The binder covers a patch on the dinitrogenase iron-molybdenum cofactor biosynthesis protein from Ruminococcus, where a helix lies beside a strand. Acidic side chains on both surround a nonpolar stretch of cysteine, leucine and methionine, with a tyrosine close by.

Target sequence: MIYKIAFASSDGENINEHFGAAKKFYIAEIDTEKDDYDIGGHVDVKPSCNGGQHEVSGFAAALDALGDVSAVVAQRAGPGAKKYIEEQGIRVYQIPLSIEQALCLLMEEKQWEVDKWRSHTKN

Starting design, a 94-residue minibinder: NNPDEVLRRALPDVSEERLERLMKVVREVKAEFGAPELSVEVDGDEVVFRYRGEPIARLSRANVPMAPDIDRYLSAFRRLLRILLRRAIEAAAQ

Structure prediction before any mutation:
Amino acid sequence: MIYKIAFASSDGENINEHFGAAKKFYIAEIDTEKDDYDIGGHVDVKPSCNGGQHEVSGFAAALDALGDVSAVVAQRAGPGAKKYIEEQGIRVYQIPLSIEQALCLLMEEKQWEVDKWRSHTKN
Amino acid sequence: NNPDEVLRRALPDVSEERLERLMKVVREVKAEFGAPELSVEVDGDEVVFRYRGEPIARLSRANVPMAPDIDRYLSAFRRLLRILLRRAIEAAAQ
Repeated sequence: MIYKIAFASSDGENINEHFGAAKKFYIAEIDTEKDDYDIGGHVDVKPSCNGGQHEVSGFAAALDALGDVSAVVAQRAGPGAKKYIEEQGIRVYQIPLSIEQALCLLMEEKQWEVDKWRSHTKN
Repeated sequence: NNPDEVLRRALPDVSEERLERLMKVVREVKAEFGAPELSVEVDGDEVVFRYRGEPIARLSRANVPMAPDIDRYLSAFRRLLRILLRRAIEAAAQ
């Protein structure tokens, strides 16, 4: 199967942007049959956080620009953005790593809930 | 220089348990591909893996001791190293 994943990144290497502030998302594909990935080009978006009142329309515009992605990965995603995106059937992950490391983490776990990465530090 | 010795010197703040597990990952991937040309060196804040002189993968020296779930971290790194080494071997064969 092919899973399309959008990454909030300014440099195409690191997941270094918050969802609402990101100007670029890089689109990668996970091929579960080949056990491999491919990082494609980026999509330019307007930052979706404008001071509150029109956040939902900004989230919708950003997601529309991303196309048919299965998941969005950012350094951070606010509760409103996360809720909106998840209501569209799109998973949200907060992973402050390189794009390649995050792809392999997602592939290794066969889980789309990598947010639990931080919760495993609660010892 | 062998990879185990480079990794030990590069990661002095990593527990012996974590270090041995990382060394095992590298040894197993190297053996899986029969790739004696896979070498390891330090470049600043990173450990760099090279195949025939070309860098193919990087590991943050700071992230290994601080990884909250070392099992998940190393499993993801094993997968990444396998993918990148396979690509490098295939590219060299063409």

At the start, the binder lays its fourth helix across this patch. Its Ala76, Leu80 and Ile83 cover the surface around target Tyr37, Cys104 and Leu105, while its Arg72, Arg79 and Arg87 pair with acidic side chains. All structures and effects here are computed, not measured, and come from comparing predicted interfaces. Every mutation is in the binder, and each mutant is built on and compared with the best design so far.

## Mutant 1: N63D and S75A

N63D with S75A gives a predicted gain, and both are carried forward. In the binder's third helix, Asp63 grazes target Gln101, where asparagine had no lasting contact. In the fourth, Ala75 rests against target Glu108 as serine did, and binder Arg86 gains a hydrogen bond to the backbone of target Asp35. Alanine may stabilize the helix, but neither mutation is tested alone.

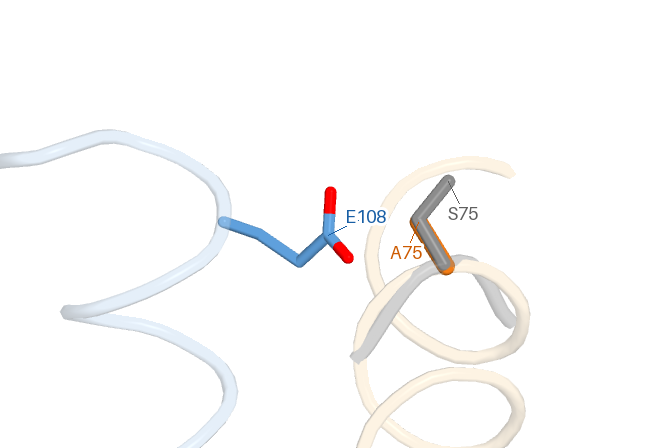
S75A beside target Glu108, with the old side chain in gray, the new one in orange and the target in blue. Each close-up shows one of several predicted models, with close polar atoms joined by dashes; the description keeps to bonds found in a majority of the models.

## Mutant 2: A76M and R79V

The calculation disfavors A76M with R79V, both in the fourth helix. Met76 keeps target Leu105 but trades Cys104 for Gln101. Val79 preserves arginine's packing without its salt bridges to target Asp35 and Glu108. The binder shifts, and its Arg72 parts from target Glu109. Added bulk, lost charge or both could be responsible.

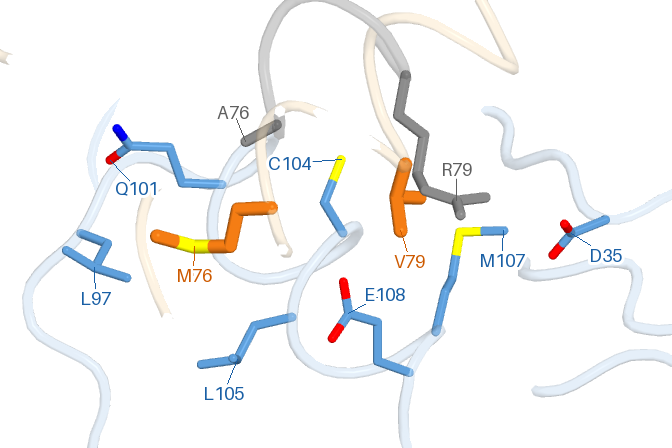
R79V and A76M near target Asp35, Gln101, Cys104, Leu105 and Glu108.

## Mutant 3: L80F and I83L

Combining L80F and I83L brings a large predicted loss. On the fourth helix, Leu80 sits against target Tyr37, Glu100 and Cys104, and Ile83 against target Tyr37 and Met107. The mutant cannot be placed reliably. Since both replacements are nonpolar, shape probably matters at one or both positions.

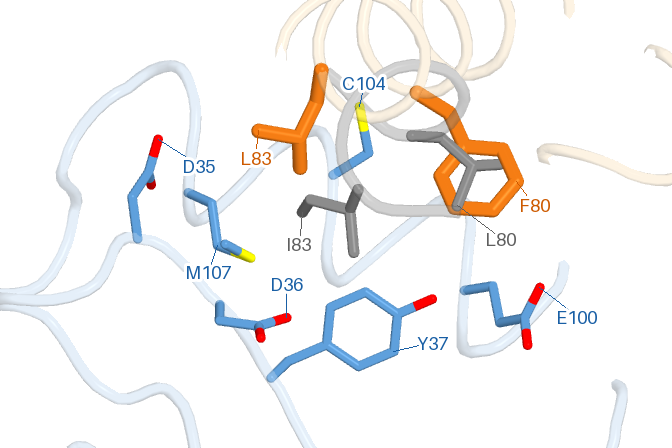
L80F and I83L near target Tyr37, Glu100, Cys104 and Met107.

## Mutant 4: R82K and R87K

With R82K and R87K, late in the fourth helix, the design is a poorer predicted binder. Lys82 gives up a faint contact with target Asp35. Lys87 retains the salt bridge to target Asp36 and the hydrogen bond to the Tyr37 backbone, but no longer packs against that tyrosine. Binder Arg86 also loses its hydrogen bond to target Asp35. Charge is conserved, which suggests that arginine's reach or flat end group matters.

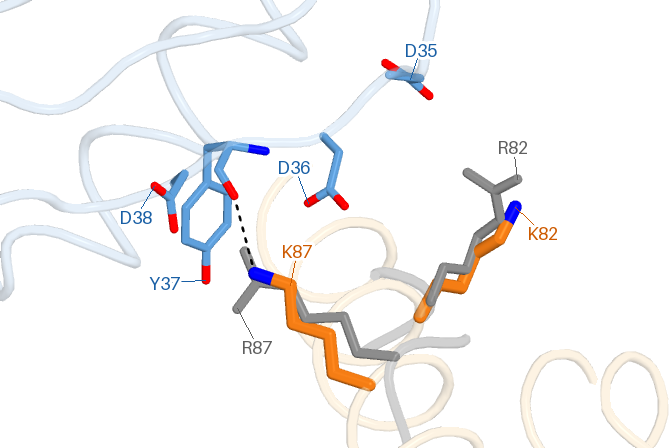
R87K and R82K beside target Asp35, Asp36 and Tyr37.

## Mutant 5: R72E and R87N

R72E with R87N is strongly disfavored by the calculation. The original arginines lie far apart along the fourth helix: Arg72 meets target Leu105 and Glu109, and Arg87 meets target Asp36 and Tyr37. No dependable pose emerges for the mutant, plausibly because neither replacement can form a salt bridge with an acid.

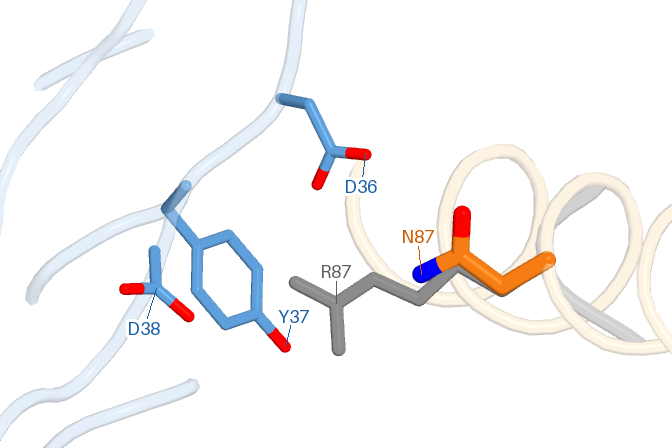
R87N near target Asp36 and Tyr37, with the mutant laid onto the earlier pose.

## Mutant 6: R72E

On its own, R72E causes a large predicted loss. The contact with target Leu105 and the salt bridge to Glu109 disappear as the binder adopts a different pose, in which its Glu72 only brushes target Gln75, Gln94 and Pro96. Placing a negative charge opposite the target's glutamate probably turns attraction into repulsion.

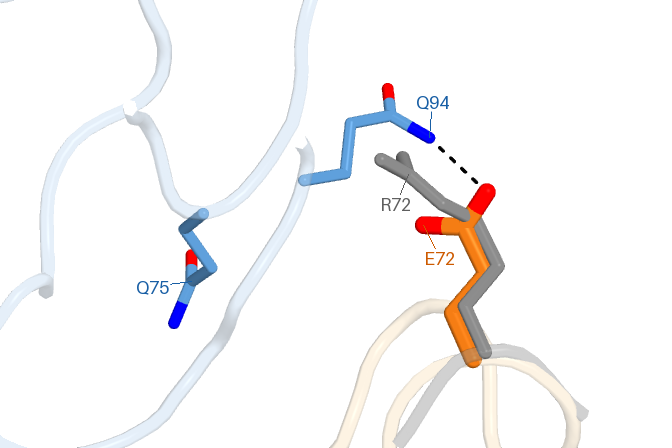
R72E near target Gln75 and Gln94, with the old binder laid onto the new pose.

## Mutant 7: E46Y and S60R

The mutant carrying E46Y and S60R is a better predicted binder and becomes the best design so far. These positions, on the binder's second and third strands, previously made no stable contact. Arg60 now hydrogen bonds to the backbone of target Pro96 and lies against Leu97, while Tyr46 just reaches target Asn14. Binder Arg58 gains a salt bridge to target Glu13, and binder Tyr73 engages target Gln101. The pair appears to extend the interface onto the target's loops.

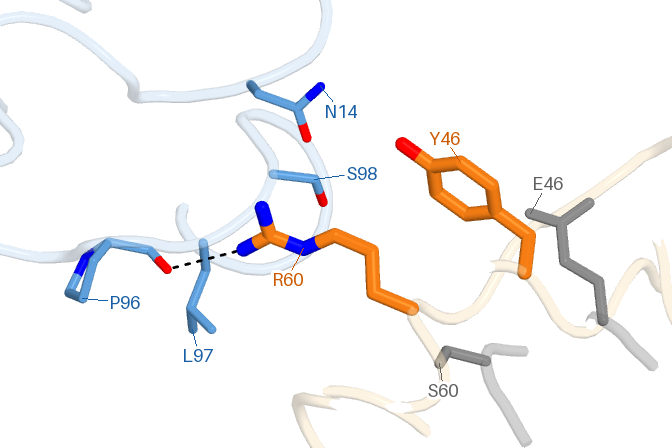
S60R and E46Y near target Asn14, Pro96 and Leu97.

## Mutant 8: R60P and R72E

R60P together with R72E produces a large predicted loss. The mutant has no trustworthy pose, having given up the arginines that reach target Pro96, Leu97 and Glu109. Proline cannot donate a hydrogen bond and may distort the third strand, but R72E was already damaging alone, so proline's share is unknown.

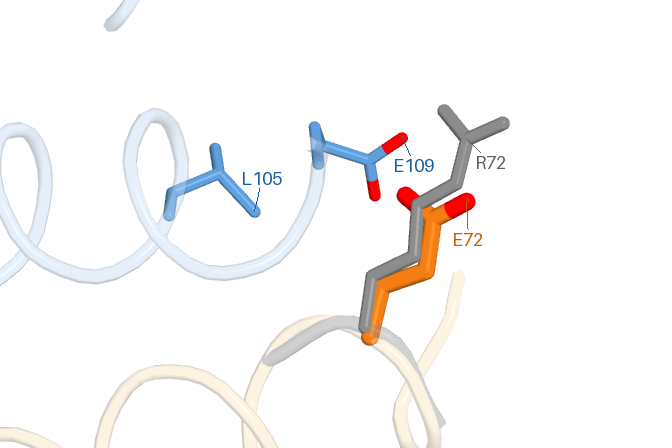
R72E near target Leu105 and Glu109, with the mutant laid onto the earlier pose.

## Mutant 9: R87Y

The single mutation R87Y makes a much poorer predicted binder. Arg87 forms a salt bridge with target Asp36, packs against Tyr37 and hydrogen bonds to its backbone. With tyrosine in its place, the binder's position becomes uncertain. A neutral, rigid ring seems unable to replace a flexible cation against this acidic strand.

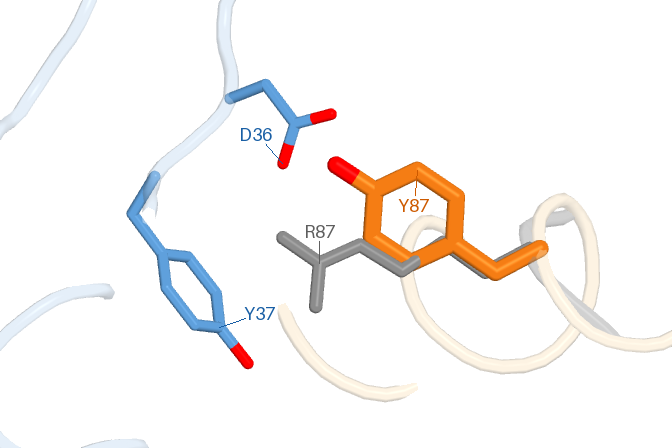
R87Y near target Asp36 and Tyr37, with the mutant laid onto the earlier pose.

## Mutant 10: L84K

L84K, in the fourth helix, is favored by the calculation and is kept. Leucine only skims target Tyr37 and Glu100, whereas lysine forms a salt bridge with Glu100, the likely source of the gain. Binder Tyr46 and Arg60 also acquire hydrogen bonds to target Asn14, and binder Tyr73 meets target Leu97. In exchange, binder Leu80 and Ile83 lose their packing against target Tyr37 and Asp36, respectively.

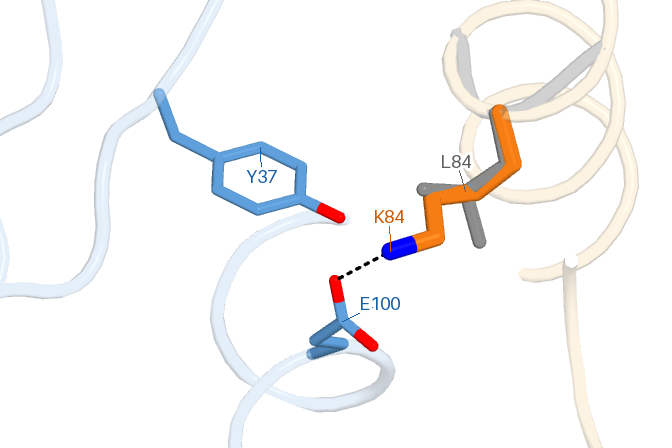
L84K beside target Tyr37 and Glu100.

## Mutant 11: R58K and R79N

Pairing R58K with R79N leads to a large predicted loss. On the third strand, Lys58 maintains the salt bridge to target Glu13. Asn79 hydrogen bonds to the backbone of target Cys104 but loses Met107 and the salt bridges to Asp35 and Glu108. Binder Arg60 loses its hydrogen bonds too, and new contacts from binder Ile83 and Arg86 do not compensate. The contacts point toward position 79, though it is not isolated.

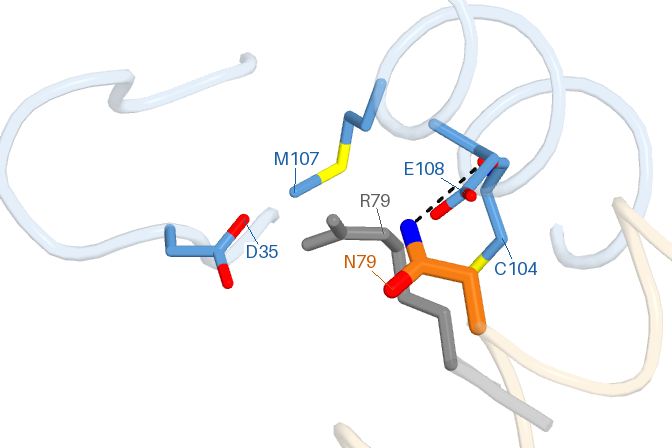
R79N among target Asp35, Cys104, Met107 and Glu108.

## Mutant 12: E17D and R72E

E17D with R72E yields a poorer predicted binder. Position 17, in the second helix, has no persistent target contact in either form. Glu72 stays against target Leu105 but loses the salt bridge to Glu109, and the binder's hydrogen bonds to target Asn14 disappear. The penalty is smaller than for R72E earlier, perhaps because the broader interface helps hold the binder in place.

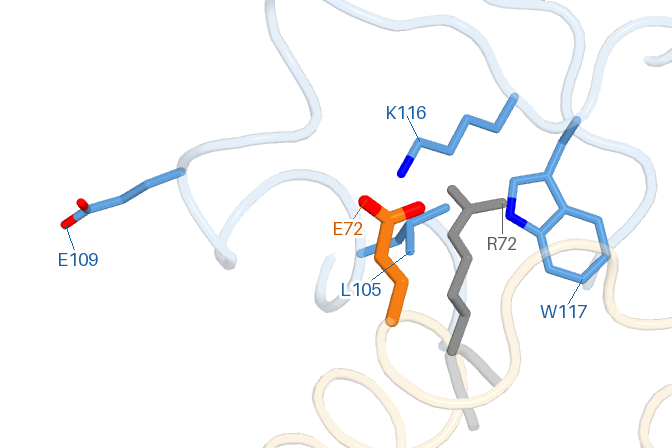
R72E near target Leu105, Glu109, Lys116 and Trp117.

## Mutant 13: R72Q and K84M

For R72Q with K84M, the predicted loss is large. Both fourth-helix positions become neutral, removing the salt bridges to target Glu109 and Glu100. The binder takes a different pose, with its Gln72 lightly touching target Gln75, Arg76 and Gln94 and its Met84 lacking a steady partner. These charges may help set the helix's orientation.

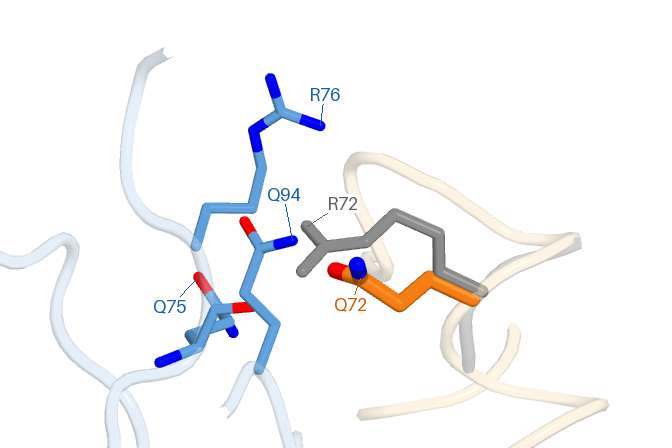
R72Q near target Gln75, Arg76 and Gln94, with the old binder laid onto the new pose.

## Mutant 14: Y73M and A75R

Y73M and A75R, early in the fourth helix, are together strongly disfavored by the calculation. Tyr73 lies against target Leu97 and Gln101 and makes a backbone hydrogen bond to the latter, while Met73 holds none of these. Arg75 packs against target Glu108 as alanine did, without forming a salt bridge. Hydrogen bonds to target Asn14 and Pro96 also go. Losing the ring is a plausible cause, but the added bulk at 75 could contribute.

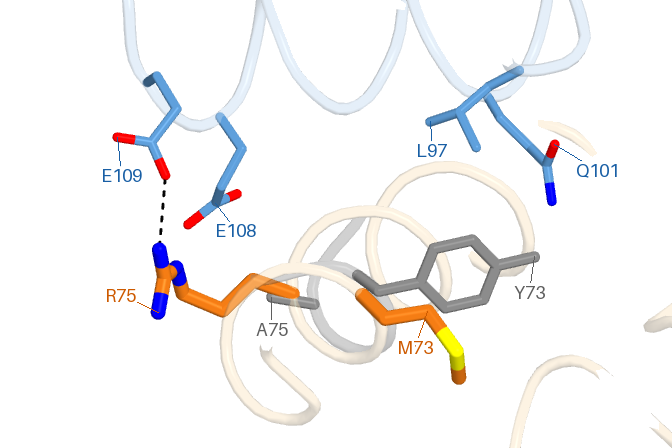
A75R and Y73M near target Leu97, Gln101 and Glu108.

## Mutant 15: R79K and R87M

With R79K and R87M, the design is a much poorer predicted binder. Lys79 still pairs with target Asp35 but loses the Glu108 salt bridge and the Cys104 contact. Met87 lets go of target Asp36 and Tyr37, and binder Arg60 leaves target Pro96 and Leu97. The result fits a need for positive charge at 87, and lysine may be only a partial substitute at 79.

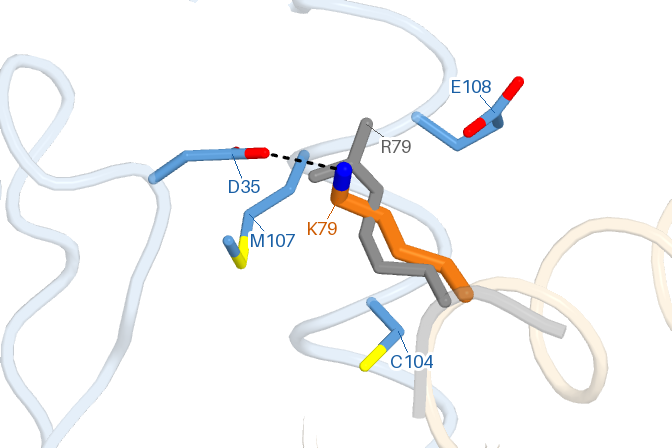
R79K among target Asp35, Cys104, Met107 and Glu108.

## Mutant 16: R72F and F77Y

R72F plus F77Y, both in the fourth helix, results in a large predicted loss. Phe72 lies against target Leu105, Glu108 and Glu109 but cannot form arginine's salt bridge. Position 77 only grazes target Gln101 with either ring, and contacts from the binder's strands to target Asn14 and Leu97 thin out. Extra packing at 72 apparently does not replace the charge, although F77Y is not tested separately.

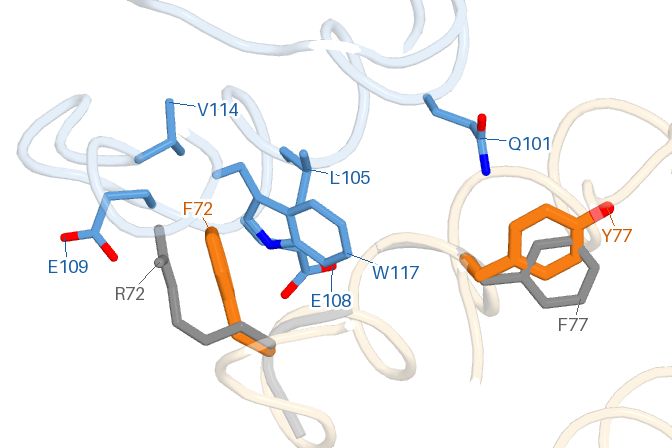
R72F and F77Y near target Gln101, Leu105, Glu108 and Glu109, with the old binder laid onto the new pose.

## The best design

Mutant 10 is the best overall and a much better predicted binder than the start, with a confidently modelled interface. It carries E46Y, S60R, N63D, S75A and L84K.

Final sequence: NNPDEVLRRALPDVSEERLERLMKVVREVKAEFGAPELSVEVDGDYVVFRYRGEPIARLRRADVPMAPDIDRYLAAFRRLLRIKLRRAIEAAAQ

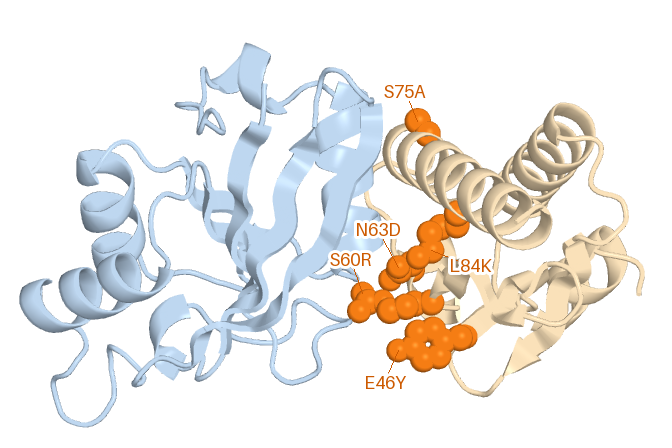
The final complex, with the target pale blue, the binder pale orange and side chains that differ from the start as orange spheres.

## What this target wants

The predictions favor a helix that offers long, positive side chains to the target's acids: binder Arg72 to Glu109, Arg79 to Asp35 and Glu108, Lys84 to Glu100, and Arg86 and Arg87 to Asp36. Single mutations support positions 72, 84 and 87, while the evidence for 79 comes from pairs and 86 is untested.

Between these charges, the favored binder keeps small residues at 75 and 76 and aliphatic Leu80 and Ile83. It reaches farther through Tyr73, against target Leu97 and Gln101, and through Tyr46, Arg58 and Arg60, which supply hydrogen bonds and charge to the target's loops at Glu13, Asn14 and Pro96.

The calculation disfavors every neutral or acidic replacement tried for binder Arg72, Arg79 and Arg87, and even mutants with lysine at 79 or 87 fare worse. On the less certain evidence of paired mutations, it also argues against enlarging 75 or 76, reshaping 80 and 83, removing the ring at 73 and placing proline at 60.